A glutamate on one of the target's helices lends a negative charge to a binding site otherwise rich in phenylalanine, leucine and isoleucine. The target is a bacterial addiction module antidote protein of the HigA family, and the designed minibinder meets it with two helices. All structures and binding effects here are computed predictions, not measurements.

Target sequence: MLRTKRLPNIHPGEVLREEFMQPLGLSSYRLAKELHVTQPRVNDLVLEKRGVTADMALRLGTYFATGPEFWMNLQQAFELEEAQRAAGTSVSKIRPRDSQKAGQALRPPL

Starting binder sequence: DEEEEEEEDLESLKSQLQIWVNLYNSYSQAAKENGGDGPFYEERLERFMKKLEELMEAMEELQ

The two are predicted to dock like this:
Amino acid sequence: MLRTKRLPNIHPGEVLREEFMQPLGLSSYRLAKELHVTQPRVNDLVLEKRGVTADMALRLGTYFATGPEFWMNLQQAFELEEAQRAAGTSVSKIRPRDSQKAGQALRPPL
Amino acid sequence: DEEEEEEEDLESLKSQLQIWVNLYNSYSQAAKENGGDGPFYEERLERFMKKLEELMEAMEELQ
């Protein structure tokens, strides 16, 4: 029985590895040289052991002509989804300020 | 349970769809600004569009 499972989260390293490095035949070693960073820094990202920092996003964005926001948005989305999965229902217990505003009779701060 | 599980699946698909839309738009814009117009650029856009289509089909199956 094939039931739809929750999709795996999208790590920026997966995008780097599968959409850029593999098609271009770039190894972690070669990419590290092009980015002027250490090979472990690239390898850890490719293996999804490390996230994209702003510094790495600038380097990747320059080299691959994507701009840095491409990589930062991927990282942001990954972190938010991971946090959502880890938090479970605890975040949903927080009342948005707008819902409190619906009860205008309530005065801040009561 | 089954209703709650379907809502999580749909929310996950919506989140992934938004990610791939952002990837498509960001890459398309950056490539224009940096003169990207070769086969690699076109192939990446096609792969991103294919991911978008797959997610939209999965969402239709849940609705």

Each step makes one or more replacements in the binder and compares the variant with the current lead, the best design so far.

## Step 1

Which is predicted to bind more strongly, Gln16Val or the starting design? Neither; they look equivalent. On the binder's first helix, glutamine packs against target Leu7 and Ile10 and hydrogen-bonds to the backbone of target Pro8. Valine loses the bond but keeps the packing, which may be sufficient here. The starting design remains the lead.

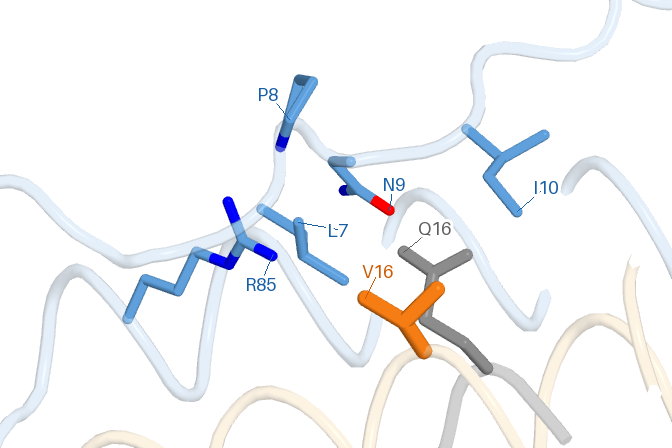
Gln16Val near target Leu7, Pro8 and Ile10, with the old side chain gray, the new one orange and target residues blue. The close-ups each come from a single predicted structure, whose polar contacts are dashed; only those that persist from model to model count as bonds in the text.

## Step 2

Is Leu55Phe an upgrade? No, a predicted downgrade, and it is dropped. This second-helix leucine only grazes target Leu7. The variant has no reliable modelled pose, so crowding by the larger ring is only a guess.

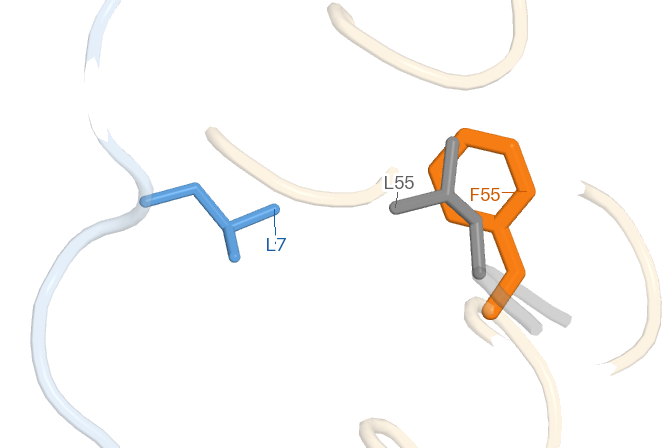
Leu55Phe laid onto the earlier design's pose, near target Leu7.

## Step 3

Which way does Asn34Met move binding? In neither direction, the prediction says, so the lead stands. Both side chains rest on target Ala65 from the end of the first helix. That small loop residue may offer little extra surface for a greasier partner.

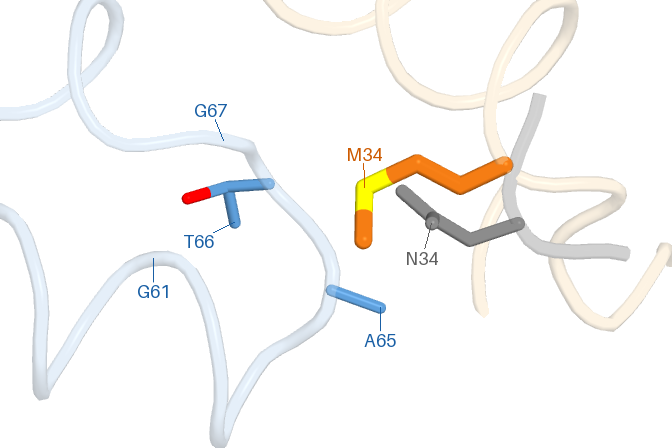
Asn34Met near target Ala65, Thr66 and Gly67.

## Step 4

How does Ala30Val rank against the current lead? The lead is predicted to bind more strongly and stays. The first-helix alanine sits against target Thr66, while the valine variant cannot be placed with confidence. A branched side chain may be too bulky there, and valine also suits helices less well.

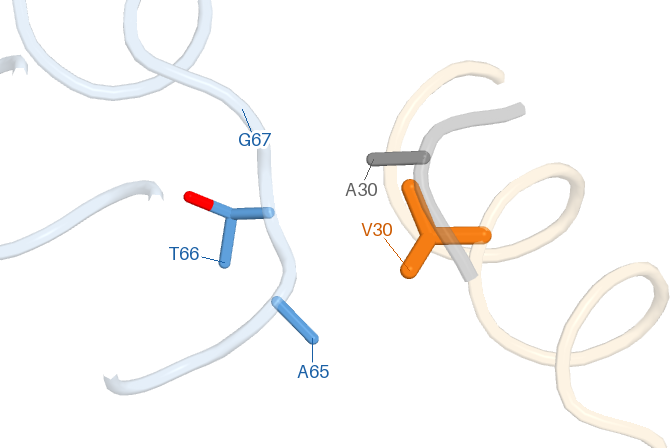
Ala30Val near target Ala65, Thr66 and Gly67.

## Step 5

Is Leu52Met an upgrade? Yes, a predicted upgrade, and it becomes the current lead. Neither side chain at this second-helix position touches the target consistently, so contacts do not explain the gain. Flexible methionine might improve packing within the binder.

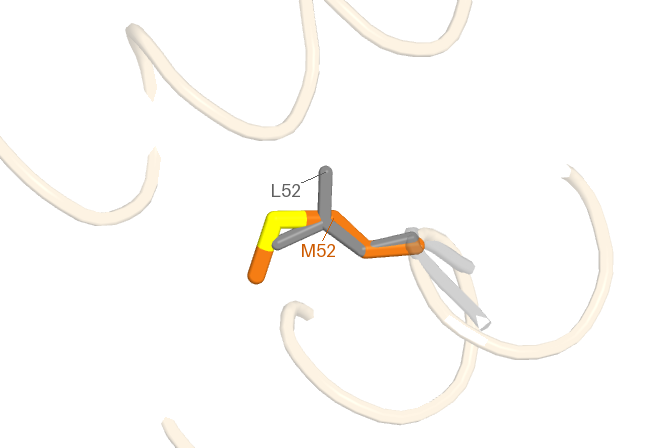
Leu52Met, with no target residue near enough to draw.

## Step 6

In which direction does Trp20Met shift binding? Steeply downward in the prediction, and it is discarded. Tryptophan on the first helix lies against target Ile10, whereas methionine leaves the pose uncertain. The broad, rigid ring probably supplies support that a slender chain cannot.

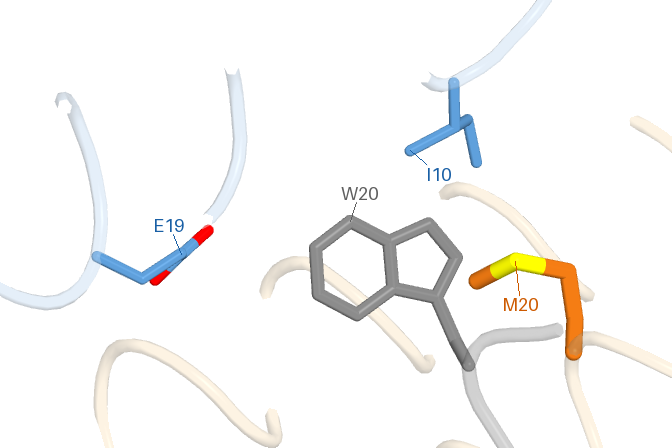
Trp20Met near target Ile10 and Glu19.

## Step 7

Which binds more strongly, the current lead or a variant with Ile19Arg and Phe48Leu? The lead is predicted to win by far, and is kept. Binder Ile19, on the first helix, packs against target Ile10 and Ala77; binder Phe48, on the second, meets target Glu19 and Phe70. No dependable pose emerges for the variant. Charge on a nonpolar patch or loss of the ring could hurt, but the two effects cannot be separated.

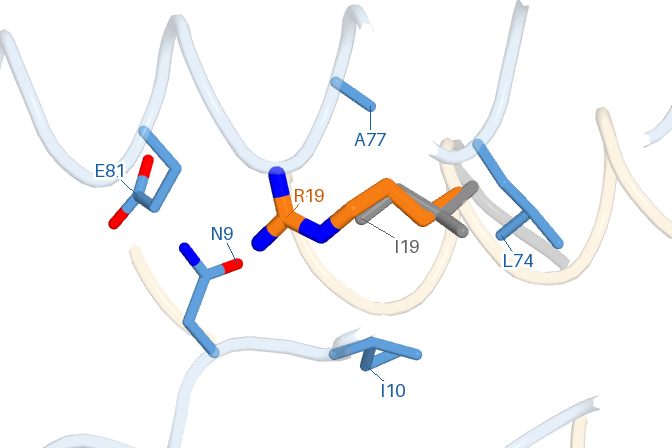
Ile19Arg laid onto the earlier design's pose, near target Ile10, Leu74 and Ala77.

## Step 8

Is Arg44His an upgrade? No, a large predicted downgrade, so arginine stays. From the second helix, it forms a salt bridge with target Glu19, hydrogen-bonds to that residue's backbone, and packs against it and target Pro23. The variant's placement is uncertain. Histidine, shorter and mostly neutral, probably lacks the necessary reach and charge.

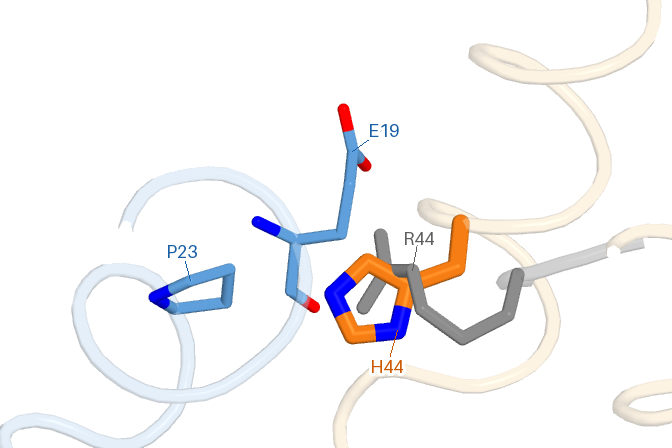
Arg44His near target Glu19 and Pro23.

## Step 9

Which way do Glu2Arg and Gln16His together move binding? Upward: predicted binding improves, and both enter the lead. Binder position 2, at the start of the first helix, has no lasting target contact either way. Histidine keeps glutamine's packing on target Leu7 and Ile10 and its bond to the Pro8 backbone. The unchanged contacts leave the gain unexplained, and neither replacement can be credited alone.

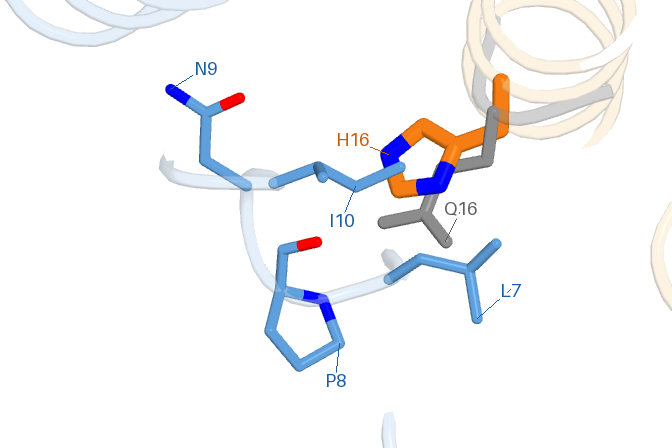
Gln16His near target Leu7, Pro8 and Ile10.

## Step 10

How does Tyr27Val rank against the current lead? The lead is predicted to bind far more strongly and remains. The first-helix tyrosine packs against target Phe20, Thr66 and Phe70; valine merely brushes Phe20. Binder Phe40 also loses target Phe20, and binder Asp9 loses target Lys5. Valine seems too short for this hydrophobic patch.

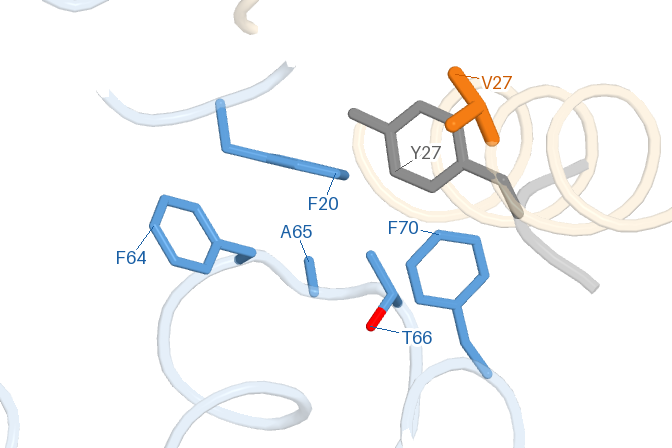
Tyr27Val near target Phe20, Thr66 and Phe70.

## Step 11

Is Pro39Lys an upgrade? No, a predicted downgrade, and it is left behind. Neither residue holds a target contact, so the interface offers no explanation. Proline's rigidity may help set the start of the second helix.

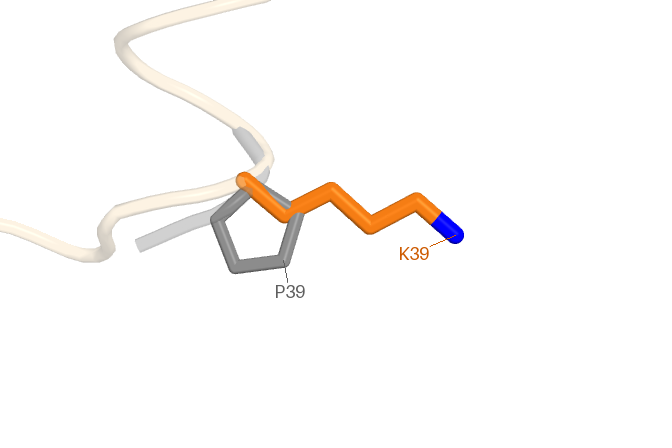
Pro39Lys, with no target residue close enough to show.

## Step 12

In which direction does Arg44Tyr shift binding? Sharply downward in the prediction, so the lead is unchanged. Arginine's hold on target Glu19 and Pro23 gives way to an unreliable pose. Tyrosine can pack and hydrogen-bond but cannot form a salt bridge. As with histidine, the missing long, positive side chain is the likely cause.

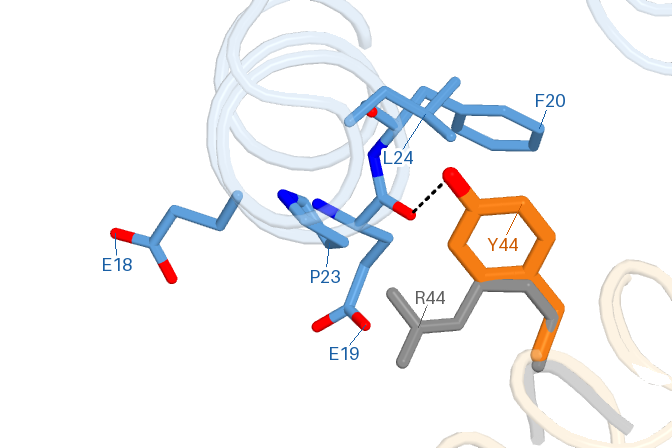
Arg44Tyr near target Glu19, Phe20 and Pro23.

## Step 13

Which is predicted to bind more strongly, Tyr27Leu or the current lead? Neither; they look equivalent, and tyrosine is retained. Leucine loses target Phe20 and only skims Thr66 and Phe70. Binder Ser12 leaves target Arg6, but binder Tyr41 gains a hydrogen bond to the backbone of target Phe64, which may compensate. A ring appears optional, and leucine's greater reach and helix preference may explain why it fares better than valine.

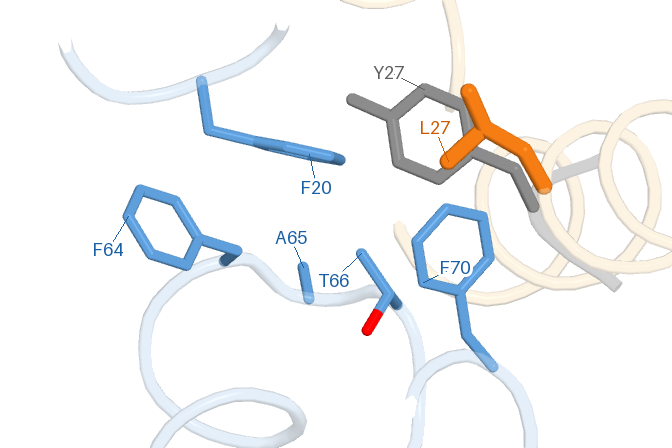
Tyr27Leu near target Phe20, Phe64, Thr66 and Phe70.

## Step 14

Is Arg47His an upgrade? No, a large predicted downgrade, and it is rejected. On the second helix, arginine's packing and salt bridge with target Glu19 become just a hydrogen bond. Binder Ile19 loses target Ala77, and binder Phe40 loses target Phe20. New contacts, from binder Glu8 to target Arg6 and binder Trp20 to target Glu19, apparently cannot compensate. Charge pairing again seems important.

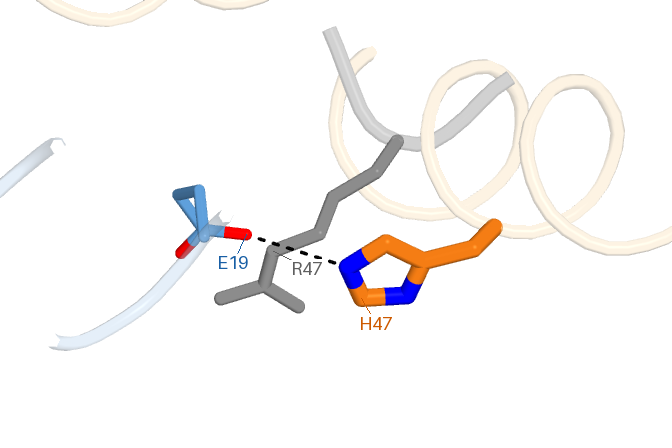
Arg47His near target Glu19.

## Step 15

Which way does Leu23Ala move binding? Upward: predicted binding improves, giving a new lead. The first-helix leucine touches target Phe70 and Leu74, while alanine keeps only Phe70. However, binder Ser26 gains a hydrogen bond to target Asn73, and binder Glu5 and Glu8 engage target Arg3. The smaller side chain may let the helix settle more snugly.

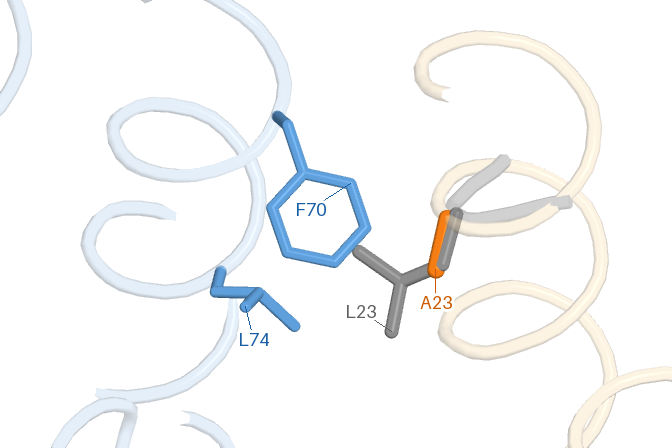
Leu23Ala near target Phe70 and Leu74.

## Step 16

How do Glu5Lys and Phe40His together rank against the current lead? The lead is predicted to bind more strongly and stays. Early in the first helix, lysine loses glutamate's contacts with target Arg3, including a salt bridge. On the second helix, histidine keeps target Leu24 but loses Phe20.

Binder Glu8, Ser26 and Tyr27 also lose target Arg3, Asn73 and Phe20, respectively, although binder Arg44 gains target Phe20 and binder Arg47 bonds to the target's Glu19 backbone. Charge repulsion, a more polar ring or both could be responsible.

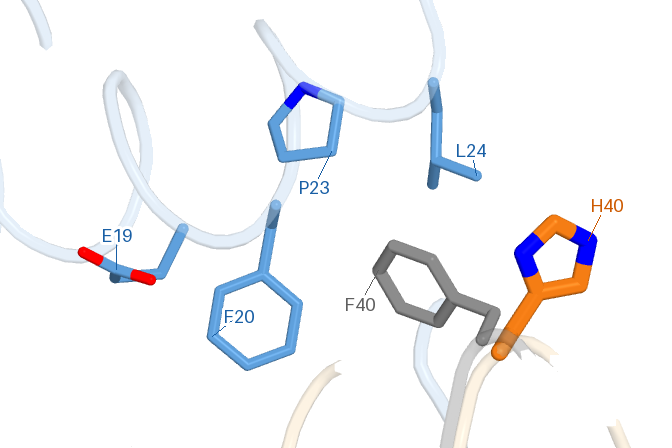
Phe40His near target Phe20, Pro23 and Leu24.

## Step 17

Is Asp9Leu an upgrade? Yes, a predicted upgrade, and it joins the lead. The first-helix aspartate forms a salt bridge with target Arg3 and touches Lys5; leucine instead packs along target Thr4, Lys5 and Leu7. Binder Glu5 and Glu8 also lose contacts with target Arg3. Nonpolar packing along this loop seems worth more than salt bridges that probably lie exposed to water.

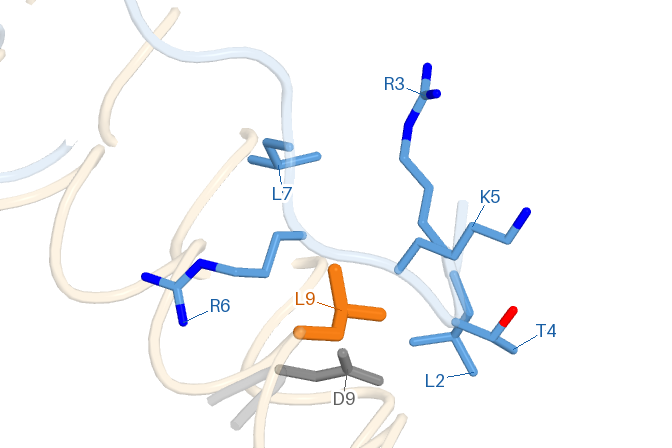
Asp9Leu near target Arg3, Thr4, Lys5 and Leu7.

## Step 18

In which direction does Glu8Ala shift binding? No change is predicted, so glutamate stays. Both side chains make only glancing contact with target Arg6, suggesting that this first-helix charge now contributes little.

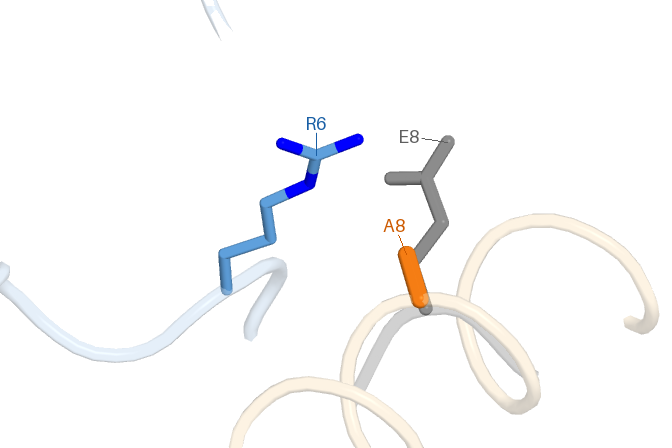
Glu8Ala near target Arg6.

## Step 19

Which is predicted to bind more strongly, Met56Lys or the current lead? Neither; they look equivalent, and methionine is kept. This second-helix position has no persistent target contact before or after, which may be why it tolerates a charge.

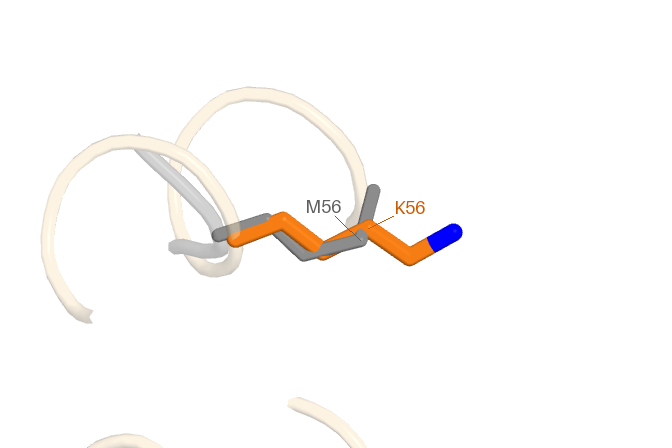
Met56Lys, with no target residue near enough to draw.

## What the target wants

The best design is the lead from step 17, carrying Glu2Arg, Asp9Leu, Gln16His, Leu23Ala and Leu52Met. It is predicted to bind far better than the starting design, with a confidently modelled interface.

Final binder sequence: DREEEEEELLESLKSHLQIWVNAYNSYSQAAKENGGDGPFYEERLERFMKKMEELMEAMEELQ

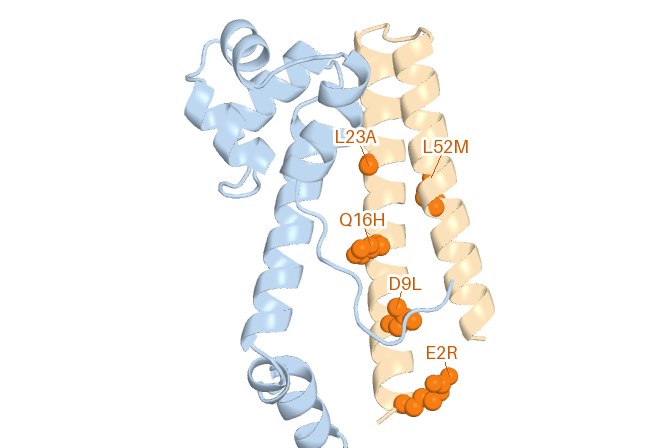
The final complex, with the target pale blue, the binder pale orange and side chains that differ from the start as orange spheres.

The predictions favor long, positive side chains around target Glu19. Binder Arg44 and Arg47 both form salt bridges with it, joined in the final design by binder Lys51, and every replacement tried for either arginine carries a large predicted cost.

Around that anchor, they favor well-fitted hydrophobic packing: binder Trp20 on target Ile10, tyrosine or leucine at binder position 27 facing target Thr66 and Phe70, and binder Leu9 along the target loop from Thr4 to Leu7. Binder Ile19, Phe40 and Phe48 also cover nonpolar surface, though their individual contributions are not isolated. Binder His16 packs on target Leu7 and Ile10 while bonding to the Pro8 backbone, and small alanines suit binder positions 23 and 30, against target Phe70 and Thr66.

The predictions argue against removing charge from the arginines, trading Trp20 for methionine, putting valine at 27 or 30, or adding bulk at 23 or 55. Away from the interface they favor binder Pro39 and Met52, so even positions that do not touch the target deserve care.